# A minibinder for Clostridium single-stranded DNA-binding protein

The surface considered here, on the single-stranded DNA-binding protein from Clostridium, consists of a helical stretch and neighbouring beta strands, with a mix of hydrophobic, polar and charged side chains. Every structure and outcome below is a computed prediction, with no laboratory affinity measurement behind it.

Target sequence, which may be one domain of the protein: MNKVNLIGRVTKNIELSTYGEEGKYAKFFIAINEYNKNKKEKLTDFIQIVAWGNNAVFLSKYVNKGDLIGIEGKLKTKTYNRDGMKKYSTEIHINHCDLIKKVEKKIG

Starting binder, 85 residues: GRSPEELRAEIRRALEEIARRHGLESRVEFEENFVFIAVREEGLETISLLNLSEIEASQPGMRRIESAVAYLREAREARRRILRQ

In silico complex, binder last:
Amino acid sequence: MNKVNLIGRVTKNIELSTYGEEGKYAKFFIAINEYNKNKKEKLTDFIQIVAWGNNAVFLSKYVNKGDLIGIEGKLKTKTYNRDGMKKYSTEIHINHCDLIKKVEKKIG
Amino acid sequence: GRSPEELRAEIRRALEEIARRHGLESRVEFEENFVFIAVREEGLETISLLNLSEIEASQPGMRRIESAVAYLREAREARRRILRQ
Repeated sequence: MNKVNLIGRVTKNIELSTYGEEGKYAKFFIAINEYNKNKKEKLTDFIQIVAWGNNAVFLSKYVNKGDLIGIEGKLKTKTYNRDGMKKYSTEIHINHCDLIKKVEKKIG
Repeated sequence: GRSPEELRAEIRRALEEIARRHGLESRVEFEENFVFIAVREEGLETISLLNLSEIEASQPGMRRIESAVAYLREAREARRRILRQ
């Protein structure tokens, strides 16, 4: 089983990218904050997210920098070379995403 | 089968009924290949995307609608925890 559920804030506006003839994807980071009471420190994890297809289109159209999103996806390892050495990074590939917004009551 | 318009009306009704049973306000919007469901409770709105073609293609599509509402409920609870900070 490979399943991840995260809630975090988008750190930058999300750009829609293409691959092949009609493939669509988006790569971006979310920030997940926590507070370590023992050390009295605020901790932030920046997690790389990858979305494809309709999820990528949705995120690029409706999600802005600073927005809170929920995601369900899976962990994937990305391999690349840097300075002649093989390196690994981990990213989350989205299955589902939700935009979470505060509803502002406006008097017209 | 059903026409696209009849299927969309059925999907809207099912999503809205599921949200209502959980005490949530909802709205459903259709855009090309997307179904957007927004549920609202206590000043928080969660907007989810469902792929319309997956829903239209099979009986398992209705189970995805029920799963989407469950995800919206969990996101609402997570948002409540964040607001308390």

Each round makes one or more swaps in the reference, meaning the best design so far. The first reference is the starting binder, which cannot be placed on the target with confidence.

1. How would G43V change the binder's engagement with the target? It is predicted to weaken engagement. The swap puts a branched side chain on a flexible loop glycine, which may restrict the turn. Neither version docks reliably, so no contact accounts for the loss, and the starting binder remains the reference.

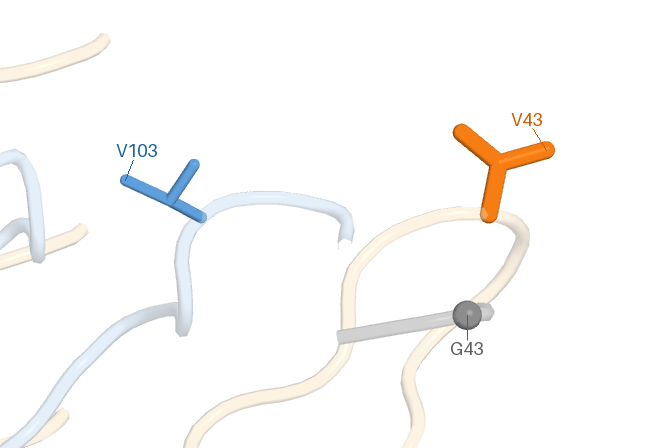
G43V near target V103, with the old side chain in gray, the new one in orange and target residues in blue, as in all close-ups. Throughout, dashed lines are the polar contacts of just the one model drawn; the text goes by what most predictions agree on, which may be fewer bonds.

2. What is the impact of E31F/L44R on binding strength? Predicted binding strength decreases. A binder loop exchanges an acid for an aromatic ring, while strand 3 exchanges a leucine for a positive charge. The binder's placement stays uncertain, the two effects cannot be separated, and both swaps are dropped.

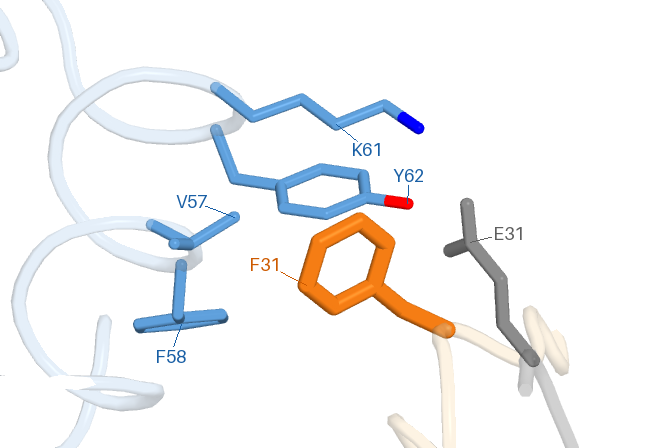
E31F with target V57, F58, K61 and Y62.

3. Would E31D/F34H/R40I/L44V hurt the binder's grip? Yes, it is expected to weaken binding. The loop acid shortens, strand 2 gains a more polar ring at 34 and loses a charge at 40, and strand 3 gets a smaller hydrophobe. With no dependable interface to inspect, the cause is unknown. The reference stands.

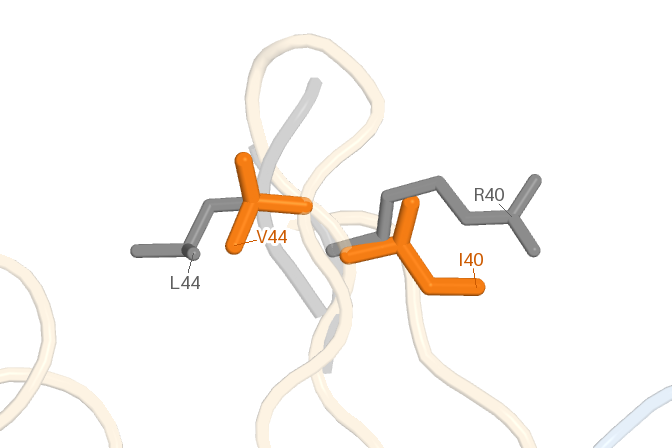
L44V and R40I, with the old binder laid onto the new pose and no target residue close enough to draw.

4. Does E31M/Y71A damage binding? It does; modelled binding suffers. Methionine removes the loop's negative charge, and alanine strips an aromatic ring from binder helix 3. Both give up hydrogen-bonding groups, but the docking is too uncertain to say whether that matters. Neither is kept.

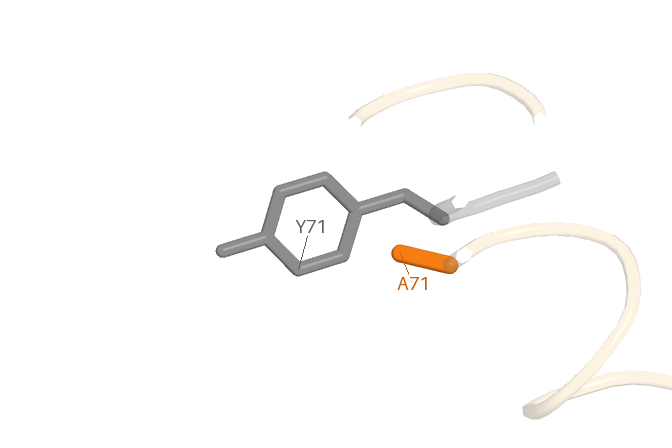
Y71A, with the old binder laid onto the new pose and no target residue within drawing range.

5. How does H22S/R40D/T46V/R79L compare with the reference in affinity? It is predicted to fall short. These swaps, in binder helix 1, strand 2, strand 3 and helix 4 respectively, remove two positive charges and add a negative one. No credible pose links that shift to the result, and the set is discarded.

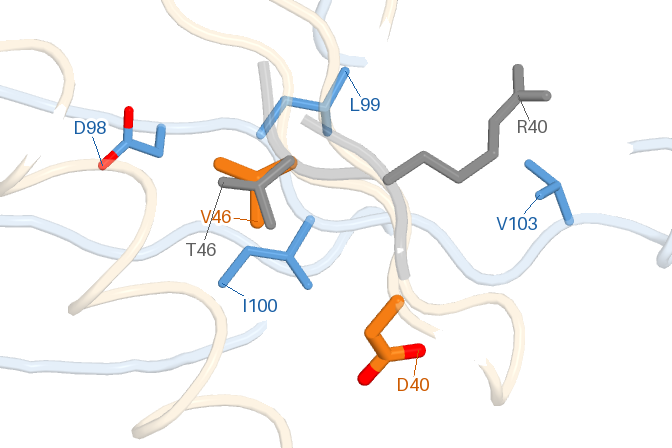
T46V and R40D with target D98, L99, I100 and V103.

6. How would R40D/G43D change engagement? Computed engagement weakens. Two aspartates enter binder strand 2 and the loop after it. Both variants carrying R40D have now lost ground, but it is never tested alone and neither has a trustworthy pose. The reference is unchanged.

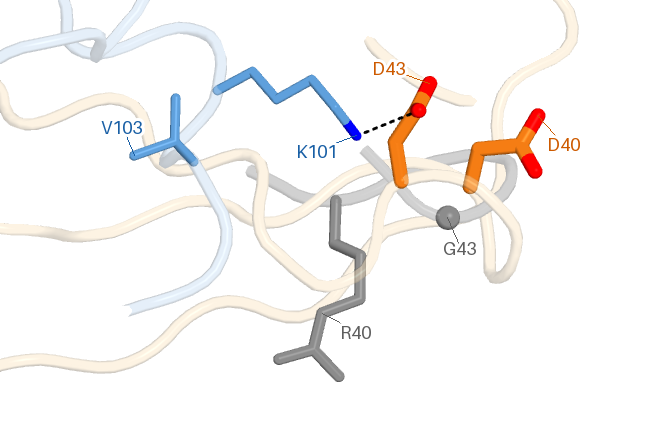
G43D and R40D with target K101 and V103.

7. What does I47R/L49K do to binding strength? It lowers it in the prediction. Two hydrophobic side chains on the same face of binder strand 3 become long and positively charged. Such groups are costly to bury, though there are no reliable contacts to confirm this explanation. The pair is set aside.

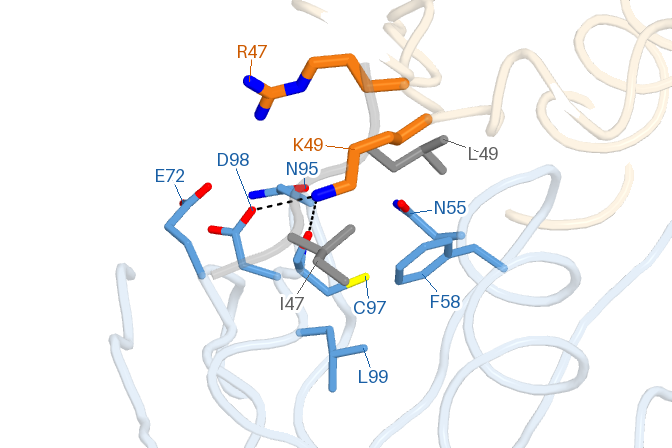
L49K and I47R with target residues including N55, F58, D98 and L99.

8. Would G43T/E45K/T46S/A75V hurt the grip? Yes, weaker binding is predicted. Two binder loop positions gain branched side chains, while strand 3 has a charge reversed at 45 and loses a methyl group at 46. The binder still finds no settled position, so no swap can be singled out, and none carries forward.

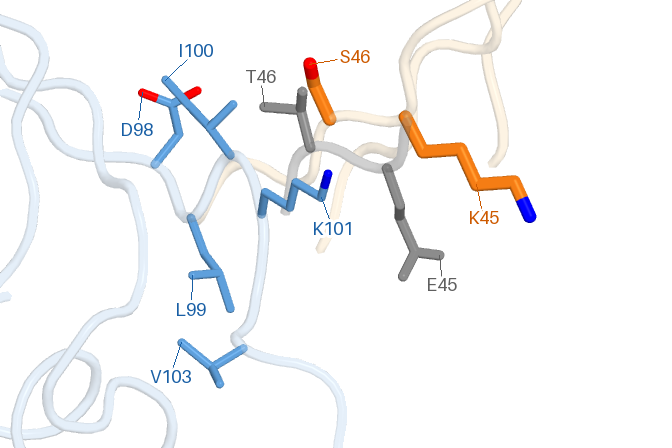
E45K and T46S with target D98, L99, I100, K101 and V103.

9. Is I47A/A75V harmful to binding? It is; computed binding suffers. Binder strand 3 loses hydrophobic bulk and a residue that favors strand structure, while the loop at 75 gains a little bulk. The uncertain docking offers no explanation, and the reference holds.

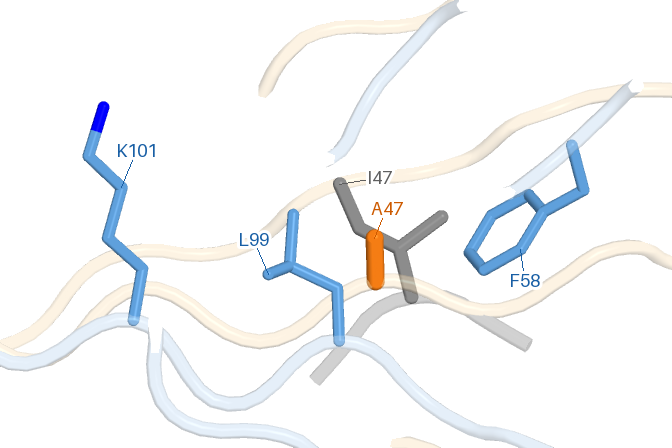
I47A with target F58, L99 and K101.

10. How does L44R/Y71R measure up to the reference? Its predicted affinity is lower. Arginines replace a leucine in binder strand 3 and a tyrosine in helix 3. The added positive charge brings no well-defined interface, and both are dropped.

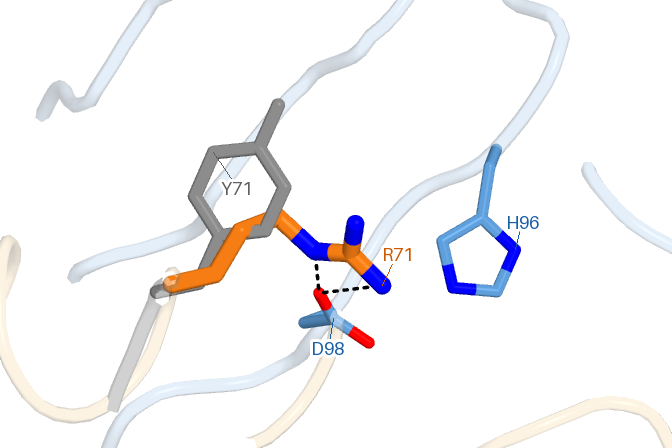
Y71R with target H96 and D98, the old binder laid onto the new pose.

11. How would L49P change engagement? It is predicted to strengthen it greatly. Where there was no dependable pose, the binder now settles on the target, with P49 of its strand 3 against target F58. Proline offers a compact nonpolar ring that suits an aromatic partner, and it also restricts the backbone, so it may help shape the strand for docking. The gain belongs to this one swap, and the variant becomes the reference.

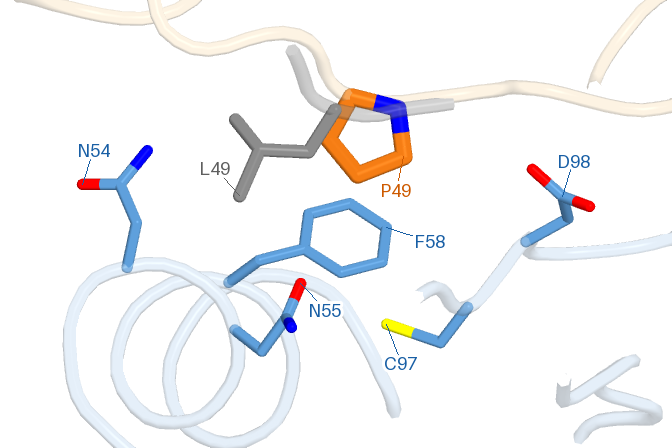
L49P with target N54, N55, F58, C97 and D98.

12. What is the impact of E31R/P49L/A78G/I82V? Predicted binding strength decreases sharply. Binder R31 keeps the glutamate's hydrogen bond to target Y62 but no longer packs against it. In helix 4, the smaller G78 and V82 give up a faint touch on target I7 and packing on target L68, respectively. The restored L49 lies against target N54 and F58, so leucine can reach the aromatic ring too, hinting that proline's advantage lies in its shape.

Elsewhere, binder R64 gains a hydrogen bond and packing with target H96, but binder F34, N51 and Y71 lose their packing on target F58, N54 and D98. The damage cannot be assigned to one swap, and the L49P design remains the reference.

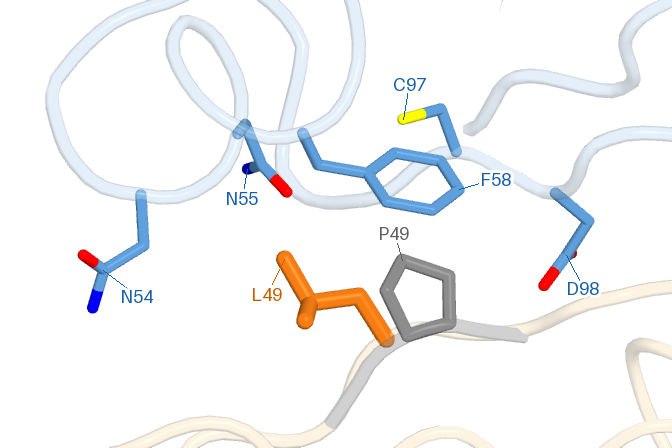
P49L with target N54, N55, F58, C97 and D98.

13. Would P49E hurt the grip? Yes, it is expected to weaken binding severely. The binder's proline contact with target F58 goes, and the pose as a whole becomes unreliable. Glutamate lacks proline's backbone constraint and puts a charge where a nonpolar ring sat, so either shape or chemistry could be responsible. Proline stays.

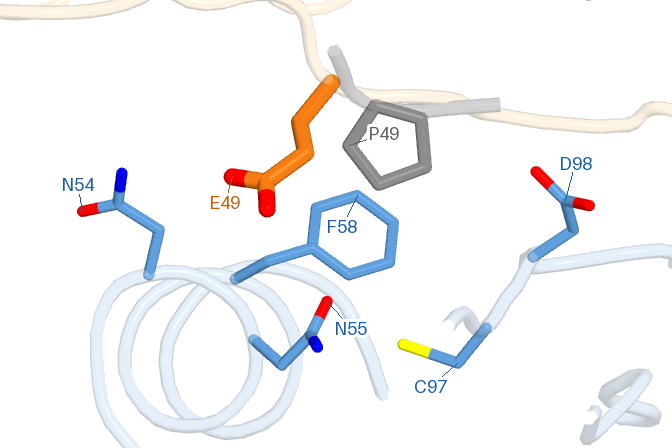
P49E with target N54, N55, F58, C97 and D98.

14. Does S48A/Y71H/A75R/R79K damage binding? It doesn't; predicted binding improves. In binder strand 3, A48 packs against target D98 where serine made a hydrogen bond. In helix 3, H71 rests on target H96, whereas tyrosine rested on D98. Loop residue R75 lies against target I7, which alanine only grazed. In helix 4, K79 keeps the arginine's packing on target I100 and adds both packing on I7 and a salt bridge to D98. Arginine and lysine plausibly suit this area because their long stems can cover hydrophobic residues while their tips stay free for water or an acid.

The salt bridge to target K61 also passes from binder E32 to E31. Binder N33 gains a backbone hydrogen bond to target N54, and binder I47 reaches target F58, while binder E31 and F34 stop packing on target Y62. The four swaps share the credit and all enter the reference.

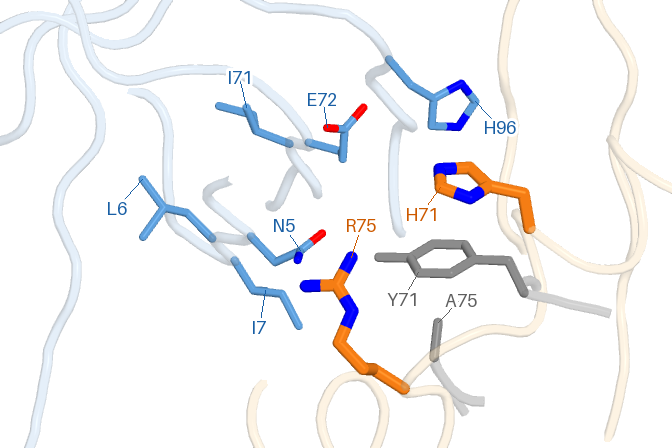
Y71H and A75R with target residues including N5, I7, E72 and H96, the old binder laid onto the new pose.

15. How does F36D/L44V compare with the reference? It falls far short in predicted affinity, and the binder no longer docks convincingly. F36, in binder strand 2, lies against target F58 and Y62 in the reference, whereas L44 only brushes target I100, K101 and V103. A short acid facing two aromatic rings is the likelier culprit, although the swaps are not tested separately. Both are rejected.

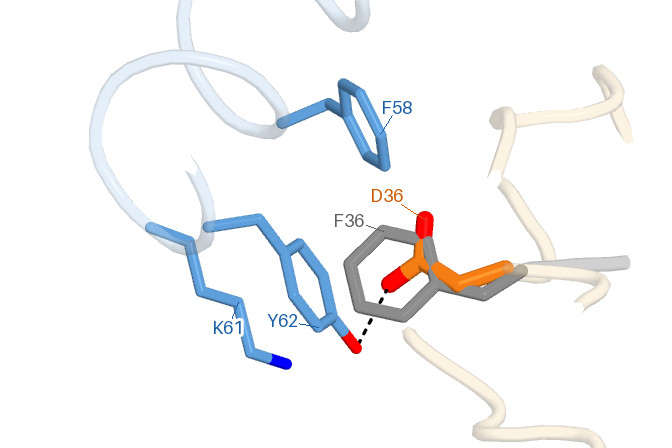
F36D with target F58, K61 and Y62.

16. How would R75V change engagement? Modelled engagement weakens greatly. The binder's arginine packs on target I7, but valine makes only glancing contact, much as alanine did. This suggests that reach matters more than hydrophobicity at this loop position, though the lost charge may also contribute. Arginine is retained.

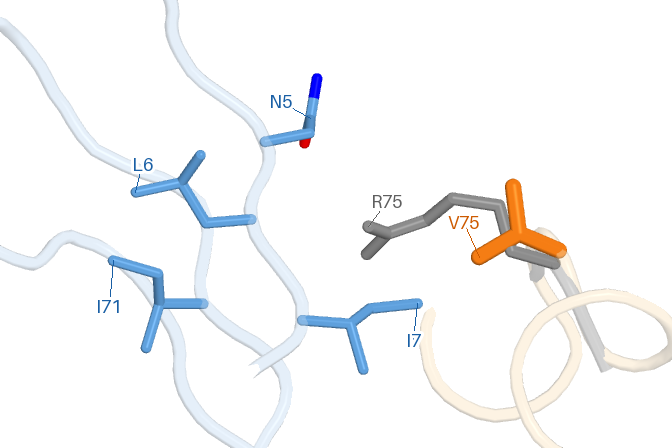
R75V with target N5, L6, I7 and I71.

17. What does E29L/E31D/L72N/L83M do to binding strength? The prediction is a steep decrease, with no reliable pose left. In the reference, binder E29 in strand 1 grazes target Y62, and E31 hydrogen-bonds to Y62 and forms a salt bridge with target K61. Binder L72 packs on target D98, while L83 in helix 4 nestles among target L68, I100, K101 and K102. The shorter aspartate may fail to reach its partners, and methionine may fill the leucine's niche less well, but these are guesses among four simultaneous changes. The reference stands.

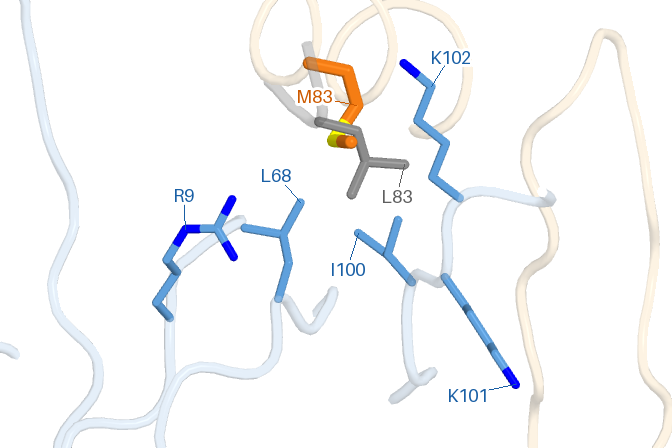
L83M with target R9, L68, I100, K101 and K102.

18. Would F36L/R40K hurt the grip? No, it is predicted to improve it greatly. Both swaps are in binder strand 2 and keep their partners: L36 packs on target F58 and Y62, and K40 on target V103. Binder E31 regains its packing on target Y62 and binder N51 packs on target N54, while binder R75 leaves target I7. A smaller hydrophobe at 36 may let the surfaces settle together more closely, but the contacts do not clearly explain so large a gain, and neither swap is isolated. Both are kept.

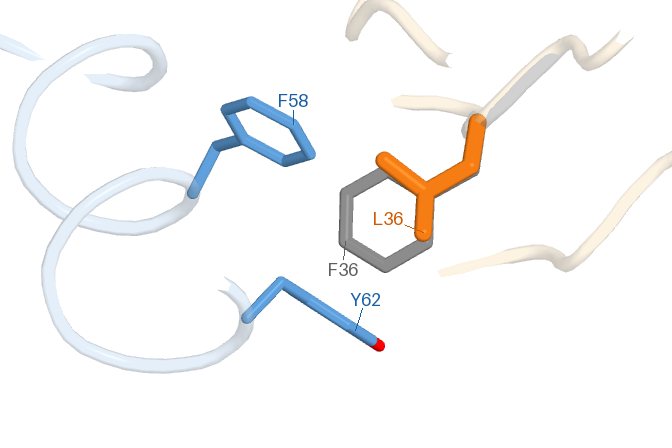
F36L with target F58 and Y62.

The best design overall is that of round 18, which carries F36L/R40K/S48A/L49P/Y71H/A75R/R79K. It has a confidently modelled interface and is predicted to bind far better than the starting binder.

Final sequence: GRSPEELRAEIRRALEEIARRHGLESRVEFEENFVLIAVKEEGLETIAPLNLSEIEASQPGMRRIESAVAHLRERREAKRRILRQ

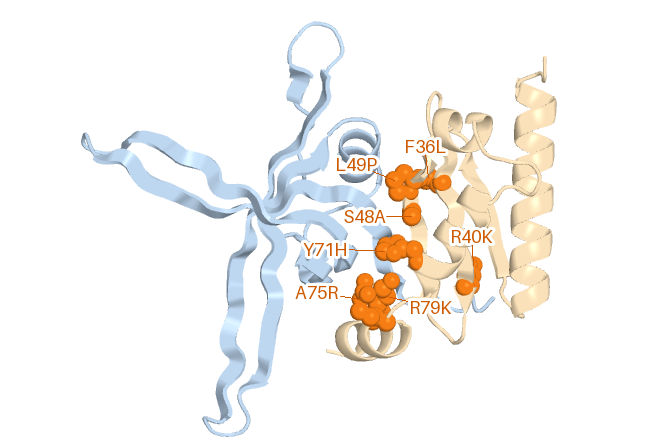
The whole final complex, with the target in pale blue, the binder in pale orange and the side chains that differ from the start as orange spheres.

For this target, the predictions favor a binder that pairs a strand with the target's own. Binder G43, E45 and I47 make backbone-to-backbone hydrogen bonds with target V103, K101 and L99. Alongside them, binder K40, T46 and A48 pack on target V103, I100 and D98.

On the target's helical stretch, the predictions favor nonpolar side chains around F58, supplied by binder F34, L36, I47 and P49. Proline at 49 has the clearest support from single swaps. Polar groups suit the rim: binder E29 and E31 hydrogen-bond to target Y62, E31 pairs with target K61, and binder N33 and N51 hydrogen-bond to target N54.

Over the target's strands, the modelled interface uses bulky hydrophobes, with binder I82 on target I7 and L68, and binder L83 on target L68 and I100. It also uses long basic residues: binder K79 spans target I7, I100 and D98, and binder R75 ends up against target N5. Binder H71 and L72 cover target H96 and D98.

The predictions argue most directly against glutamate at binder position 49 and valine at 75. With less certainty, because these changes came in groups, they also disfavor an acid at 36, replacing the glutamate at 31, and trimming or charging the hydrophobic side chains that face the target.